The starting design was a 115-residue nanobody against Mini-ribonuclease 3 from Clostridia.

Target: MQKEEPVFAHLSKEEVDLLSPLVWAYIGDVVYELWVRLNVVSSQQSQVGKLHQESVKHVRAQAQASLLTDLEVFLTEEEKEIVRRGRNARPGSIPKNASVMTYRYSTAFESLIGYLFLTEQYYRLNEILDLADKILFAKS

Starting design: QVQLQESGGGLVQPGGSLRLSCAASGSIKIIISMGWYRQPPGKQREWVATINMLGIPTYADSVKGRFAISRDNAKNTVYLQMNDLKPEDTAVYYCNALKFFLRSWGQGTQVTVSS

Every complex described here was modelled, so structures and binding outcomes alike are predictions, not measurements. Numbering runs sequentially along each chain, not by an antibody scheme.

The nanobody sat on a helical face of the target. Its CDR3 laid Phe100, Phe101 and Leu102 against nonpolar and aromatic side chains, while its Lys29 and Lys99 paired with target aspartates. Mutations below are all in the binder, and the residues they touched belong to the target. Each candidate was built on the best design so far, the incumbent.

Met53Tyr replaced a CDR2 residue that rested against Val41 and Ser42. In this variant, predicted binding was weaker than in the incumbent. No reliable pose emerged, but a rigid ring may have fitted less easily than flexible methionine.

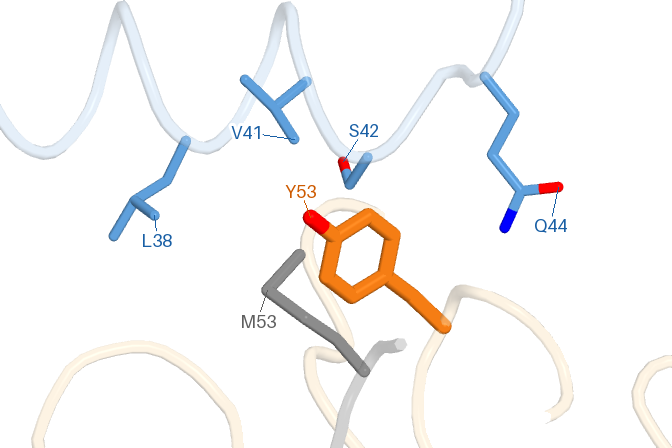
Met53Tyr beside Val41 and Ser42, with the old side chain gray, the new one orange and target residues blue. Throughout, dashed lines are the polar contacts of just the one model drawn; the discussion ignores those that don't recur across predictions.

Lys29Tyr changed a CDR1 residue that formed a salt bridge with Asp133. The computed outcome was a decline in binding. The binder's placement became uncertain, plausibly because neutral tyrosine could not replace the charge pair.

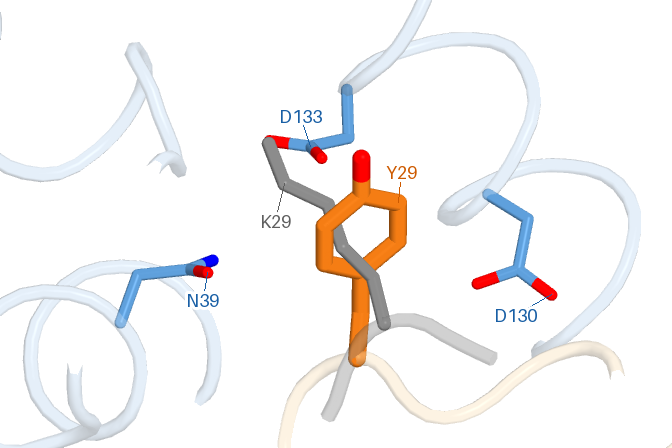
Lys29Tyr near Asn39, Asp130 and Asp133.

Lys99Asn altered a CDR3 residue that made a salt bridge with Asp130 and lay against Asn126, hydrogen-bonding to it through the backbone. My read of the prediction was a probable loss in affinity. The model settled on no clear pose, and asparagine presumably lacked the reach and charge to engage Asp130.

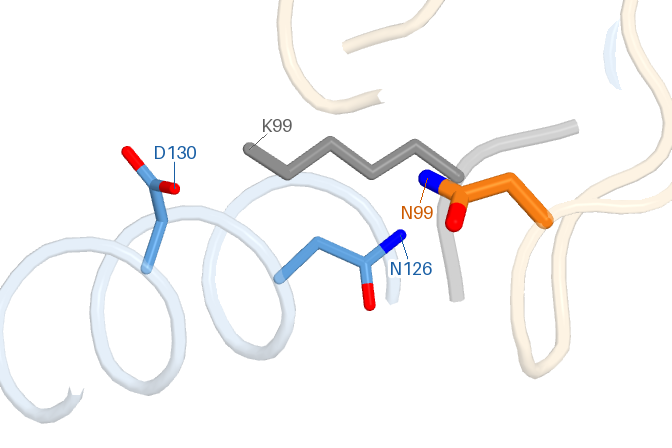
Lys99Asn with Asn126 and Asp130.

Thr50Asp put an acid at a CDR2 position with no steady target contact. Predicted binding improved, and the mutation was carried forward. Asp50 formed a salt bridge with Lys3 near the target's N-terminus, which likely outweighed the loss of the binder's Ile30 contact with Trp35.

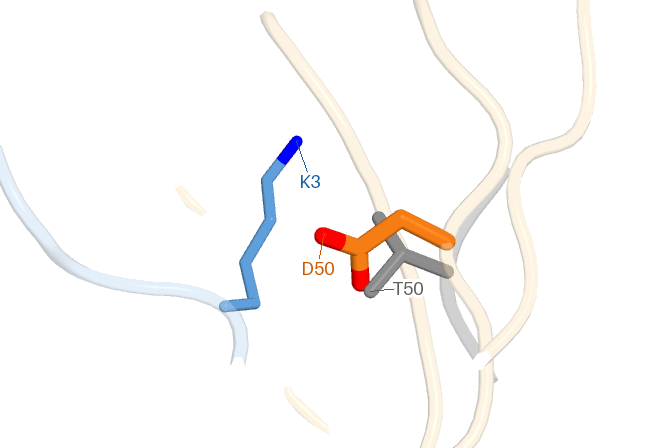
Thr50Asp with Lys3.

Leu102Asn changed a CDR3 residue now lying against Tyr122 and Tyr123. The prediction was a large regression from the incumbent. No dependable pose was found; a polar amide probably suited the two rings less well than leucine.

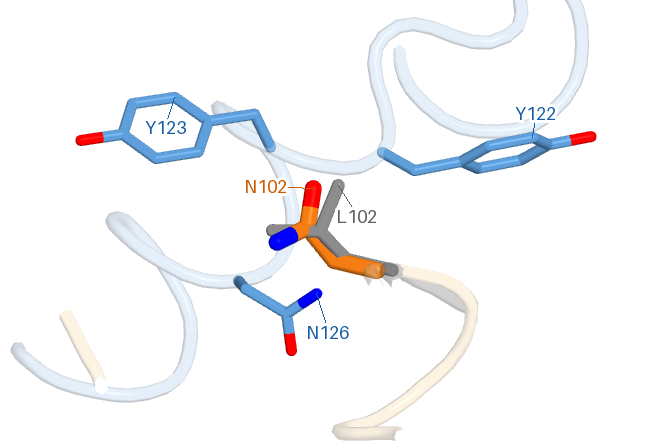
Leu102Asn beside Tyr122, Tyr123 and Asn126.

Phe100Asp replaced the CDR3 ring nestled among Val31, Leu34, Trp35, Leu38, Leu125 and Leu129. Modelled binding was far weaker than in the incumbent. The complex was poorly defined, consistent with the cost of removing a ring from a hydrophobic pocket and burying a charge there.

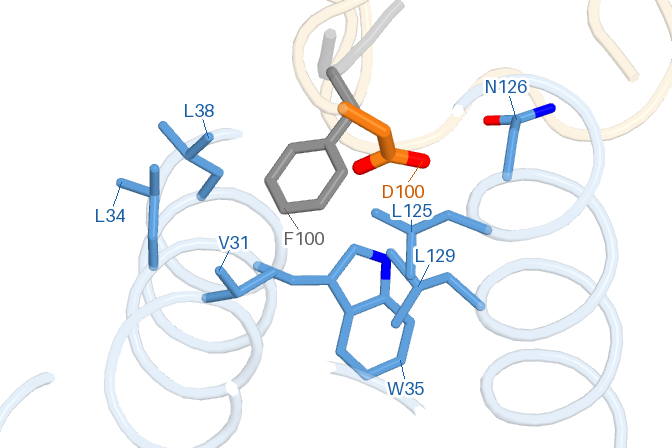
Phe100Asp among Val31, Leu34, Trp35, Leu38, Leu125 and Leu129.

Ser27Glu/Ile30Val/Ser33Asn changed CDR1, where Ser27 by now only grazed Asp130, Ile30 touched Leu38 and Asn39, and Ser33 had no steady partner. The predicted outcome was an improvement, and all three were kept. Glu27 formed a salt bridge with Lys134, despite lying against the like-charged Asp130. Val30 retained both contacts and regained Trp35, while Asn33 stayed unengaged. The new charge pair or the restored contact could have helped, but neither was isolated.

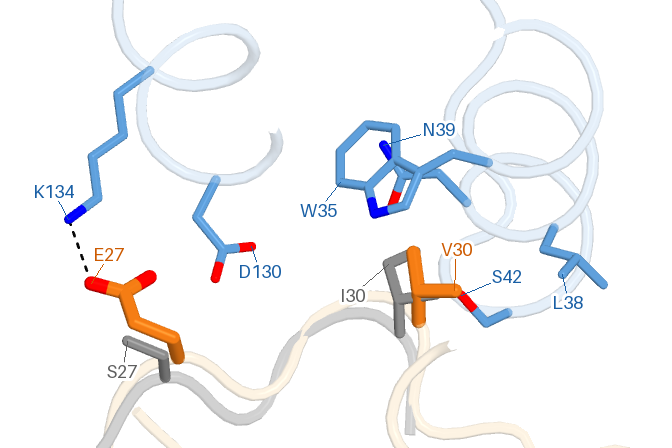
Ser27Glu and Ile30Val with Trp35, Leu38, Asn39, Asp130 and Lys134.

Lys99Ile/Phe100Leu/Leu102Phe altered the CDR3 residues that met Asp130, the hydrophobic pocket and the tyrosine pair, respectively. I read the prediction as a probable large loss in affinity. No trustworthy pose remained. All three replacements were hydrophobic, which suggested that nonpolar character alone could not substitute for charge and shape.

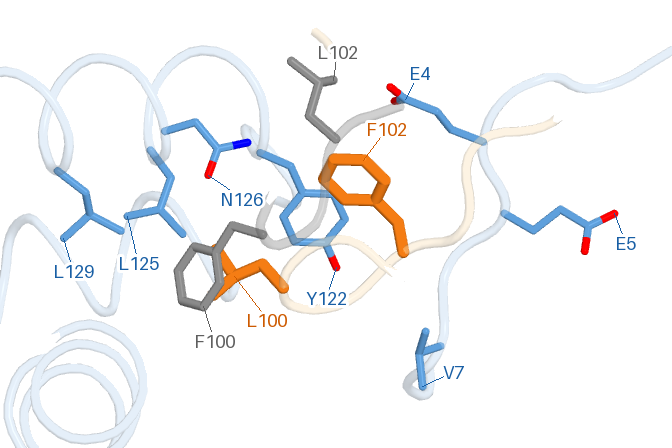
Phe100Leu and Leu102Phe near Tyr122, Leu125, Asn126 and Leu129.

Leu102Asn was then tried on the current incumbent, where the leucine still touched Tyr122 and Tyr123. Predicted binding worsened. Asn102 kept both contacts, and elsewhere the binder's Arg45 gained a backbone hydrogen bond with Gln2, while its Lys29 stopped nestling against Asp133. Both tests of this mutation suggested that the tyrosines preferred a nonpolar neighbour.

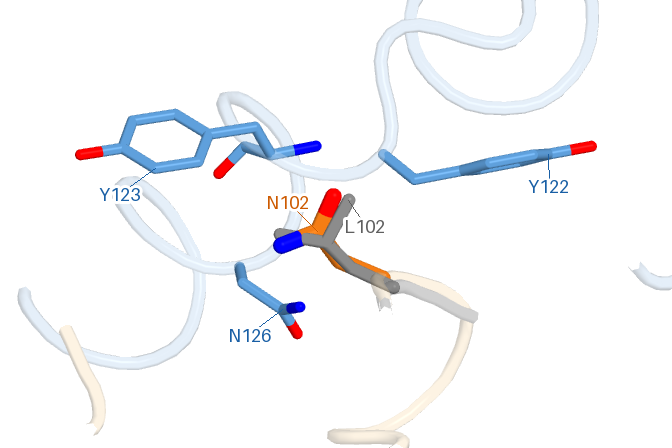
Leu102Asn with Tyr122, Tyr123 and Asn126.

Ile32Met changed a CDR1 residue that leaned on Leu38. The model indicated a regression from the incumbent. Met32 touched the same leucine, so the contacts did not explain the loss.

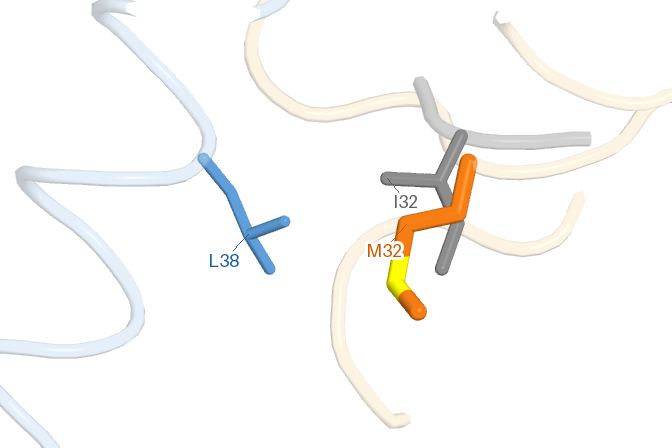
Ile32Met against Leu38.

Ile28Thr/Ile32Val/Asn52Asp combined another change at that Leu38 contact with two at CDR1 and CDR2 positions lacking steady partners. Binding was predicted to be stronger than in the incumbent, and all three were carried forward. Val32 still met Leu38, while Thr28 and Asp52 stayed unengaged. The contacts offered no explanation, and no single mutation could be credited.

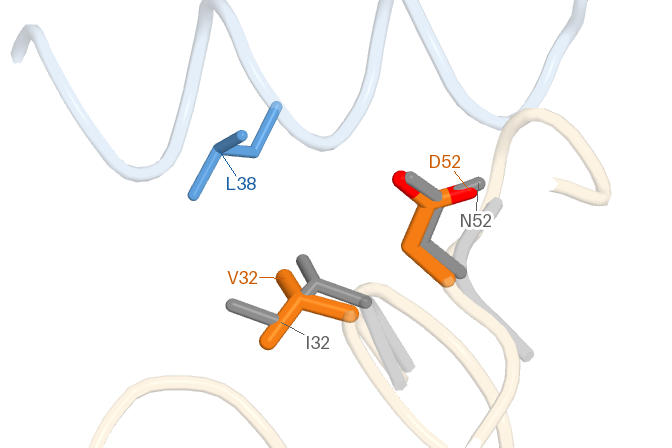
Ile32Val and Asn52Asp, shown with the target's Leu38.

Phe101Asn replaced the CDR3 ring that sat against Leu34, Phe117 and Tyr122. The computed result was a steep decline in binding. Asn101 kept only Tyr122 and added a hydrogen bond to Asn126. The binder's Lys99 lost its hold on Asn126, and its Phe100 lost Leu125. The ring therefore seemed to support its neighbours too, a role one hydrogen bond could not fill.

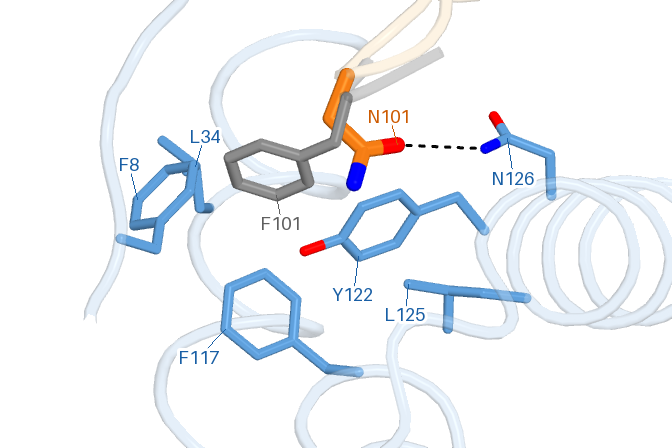
Phe101Asn among Leu34, Phe117, Tyr122 and Asn126.

Lys99Asn/Phe100Ile/Leu102Trp changed the CDR3 contacts with Asp130, the pocket and the two tyrosines. My reading of the model was that affinity probably fell sharply. The binder could not be placed with confidence. Lys99Asn had already fared worse alone, and a smaller pocket residue and bulkier tyrosine partner may have added to the cost.

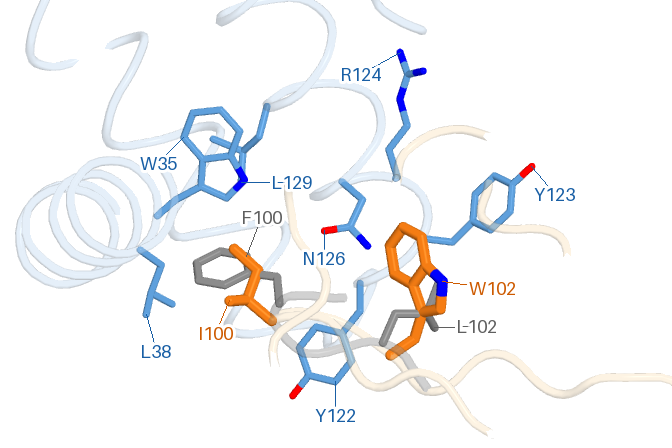
Phe100Ile and Leu102Trp laid onto the incumbent's pose, near Trp35, Leu38, Tyr122 and Tyr123.

Glu27Asp/Lys99Thr/Phe100Gln altered the residues bridging to Lys134 and Asp130, along with the pocket ring. Predicted binding worsened greatly, and no clear pose was obtained. A shorter acid, a missing positive charge and a polar group in the pocket could each have contributed.

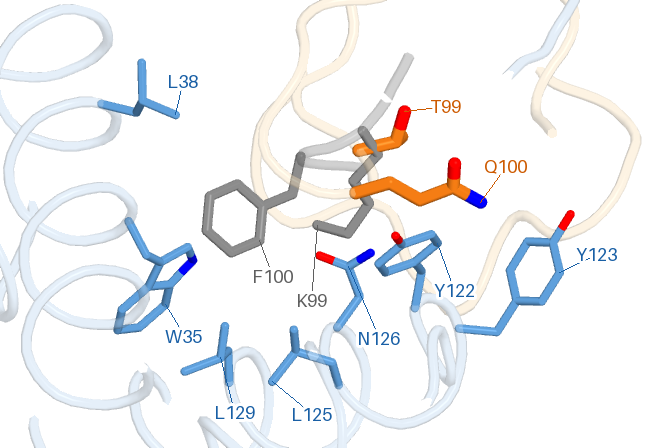
Lys99Thr and Phe100Gln near Trp35, Leu38, Asn126 and Leu129.

Asp50Tyr/Met53Gln/Leu102Trp changed the partners of Lys3, of Val41 and Ser42, and of the tyrosine pair. This was computed as a large regression from the incumbent. The pose was unresolved. Giving up the Lys3 salt bridge was one plausible cause, though the three effects could not be separated.

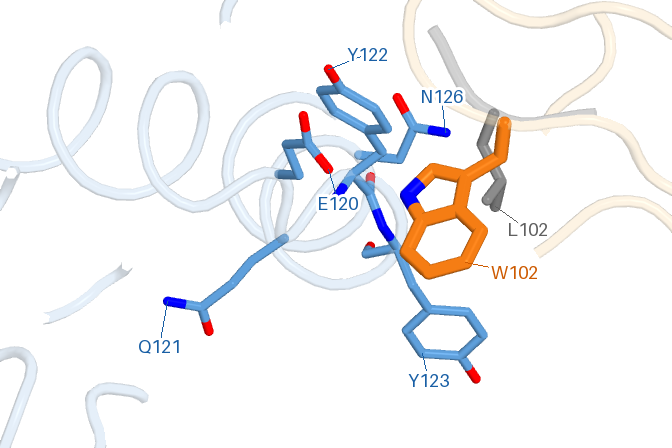
Leu102Trp laid onto the incumbent's pose beside Tyr122 and Tyr123.

Phe100Trp enlarged the ring held among Val31, Leu34, Trp35, Leu38, Leu125 and Leu129. In this variant, predicted binding was much weaker than in the incumbent. The model found no convincing placement, perhaps because the indole was too large for the pocket.

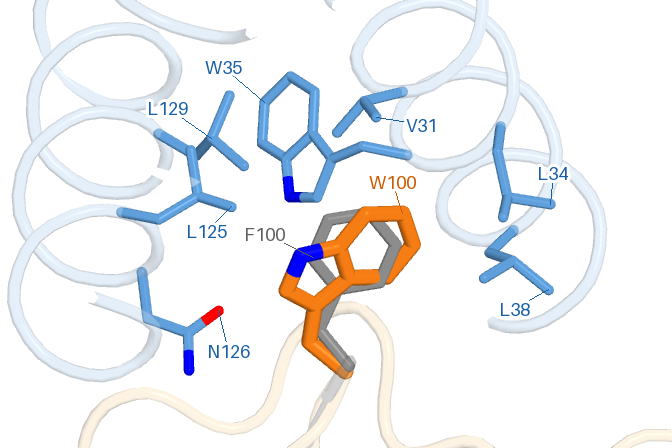
Phe100Trp among Val31, Leu34, Trp35, Leu38, Leu125 and Leu129.

Phe100Leu put a smaller, aliphatic side chain into the same pocket. The predicted outcome was a large decline, again without a reliable pose. Leucine probably left the site underfilled. Together with the aspartate and tryptophan results, this pointed to a need for phenylalanine's size and shape as well as its hydrophobicity.

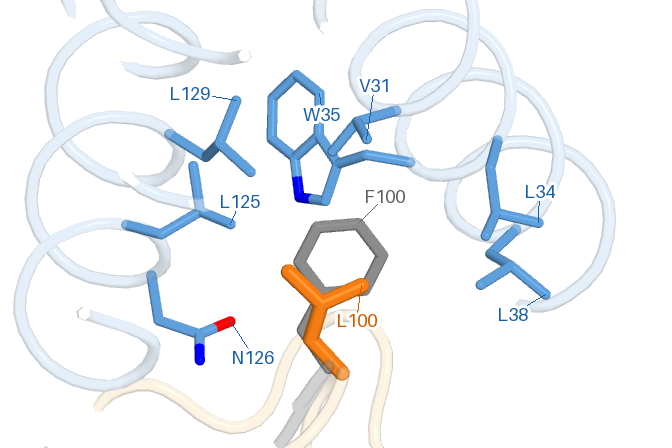
Phe100Leu with Val31, Leu34, Trp35, Leu38, Leu125 and Leu129.

The best design overall carried Ser27Glu/Ile28Thr/Ile30Val/Ile32Val/Ser33Asn/Thr50Asp/Asn52Asp. It was predicted to bind far better than the start, with moderate confidence in the modelled interface.

Final design: QVQLQESGGGLVQPGGSLRLSCAASGETKVIVNMGWYRQPPGKQREWVADIDMLGIPTYADSVKGRFAISRDNAKNTVYLQMNDLKPEDTAVYYCNALKFFLRSWGQGTQVTVSS

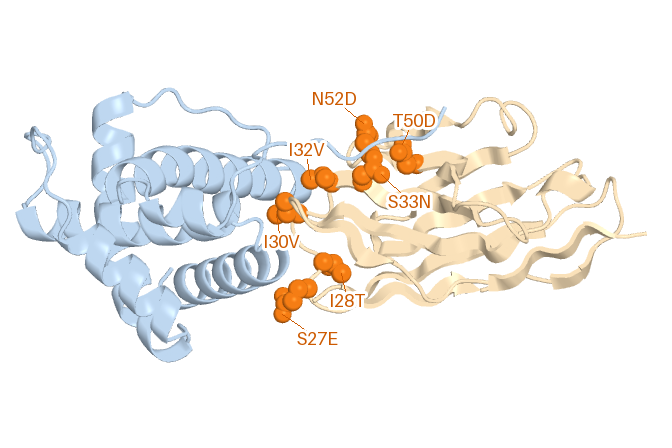
The whole final complex, with the target pale blue, the binder pale orange and side chains differing from the start as orange spheres.

CDR3 was unchanged, and in the final model its Arg103 formed a salt bridge with Glu5. The framework also took part: Gln1 hydrogen-bonded to Tyr123, Tyr37 hydrogen-bonded to the backbone of Lys3, and Trp47 lay against Lys3.

For this target, the predictions favored a hydrophobic CDR3 core: Phe100 in the pocket around Trp35 and Leu38, Phe101 against Leu34, Phe117 and Tyr122, and Leu102 beside the two tyrosines. Around it they favored complementary charges, with the binder's Lys99 facing Asp130, Lys29 facing Asp133 and Asp50 facing Lys3. Flexible Met53 was preferred to tyrosine beside Val41. Glu27 near Lys134 and compact valines at 30 and 32 near Leu38 also appeared suitable, though they were only introduced in combinations. The changes to avoid, on these predictions, were polar replacements at 100 to 102, a larger or smaller side chain at 100, methionine at 32, and loss of the lysine at 29 or 99.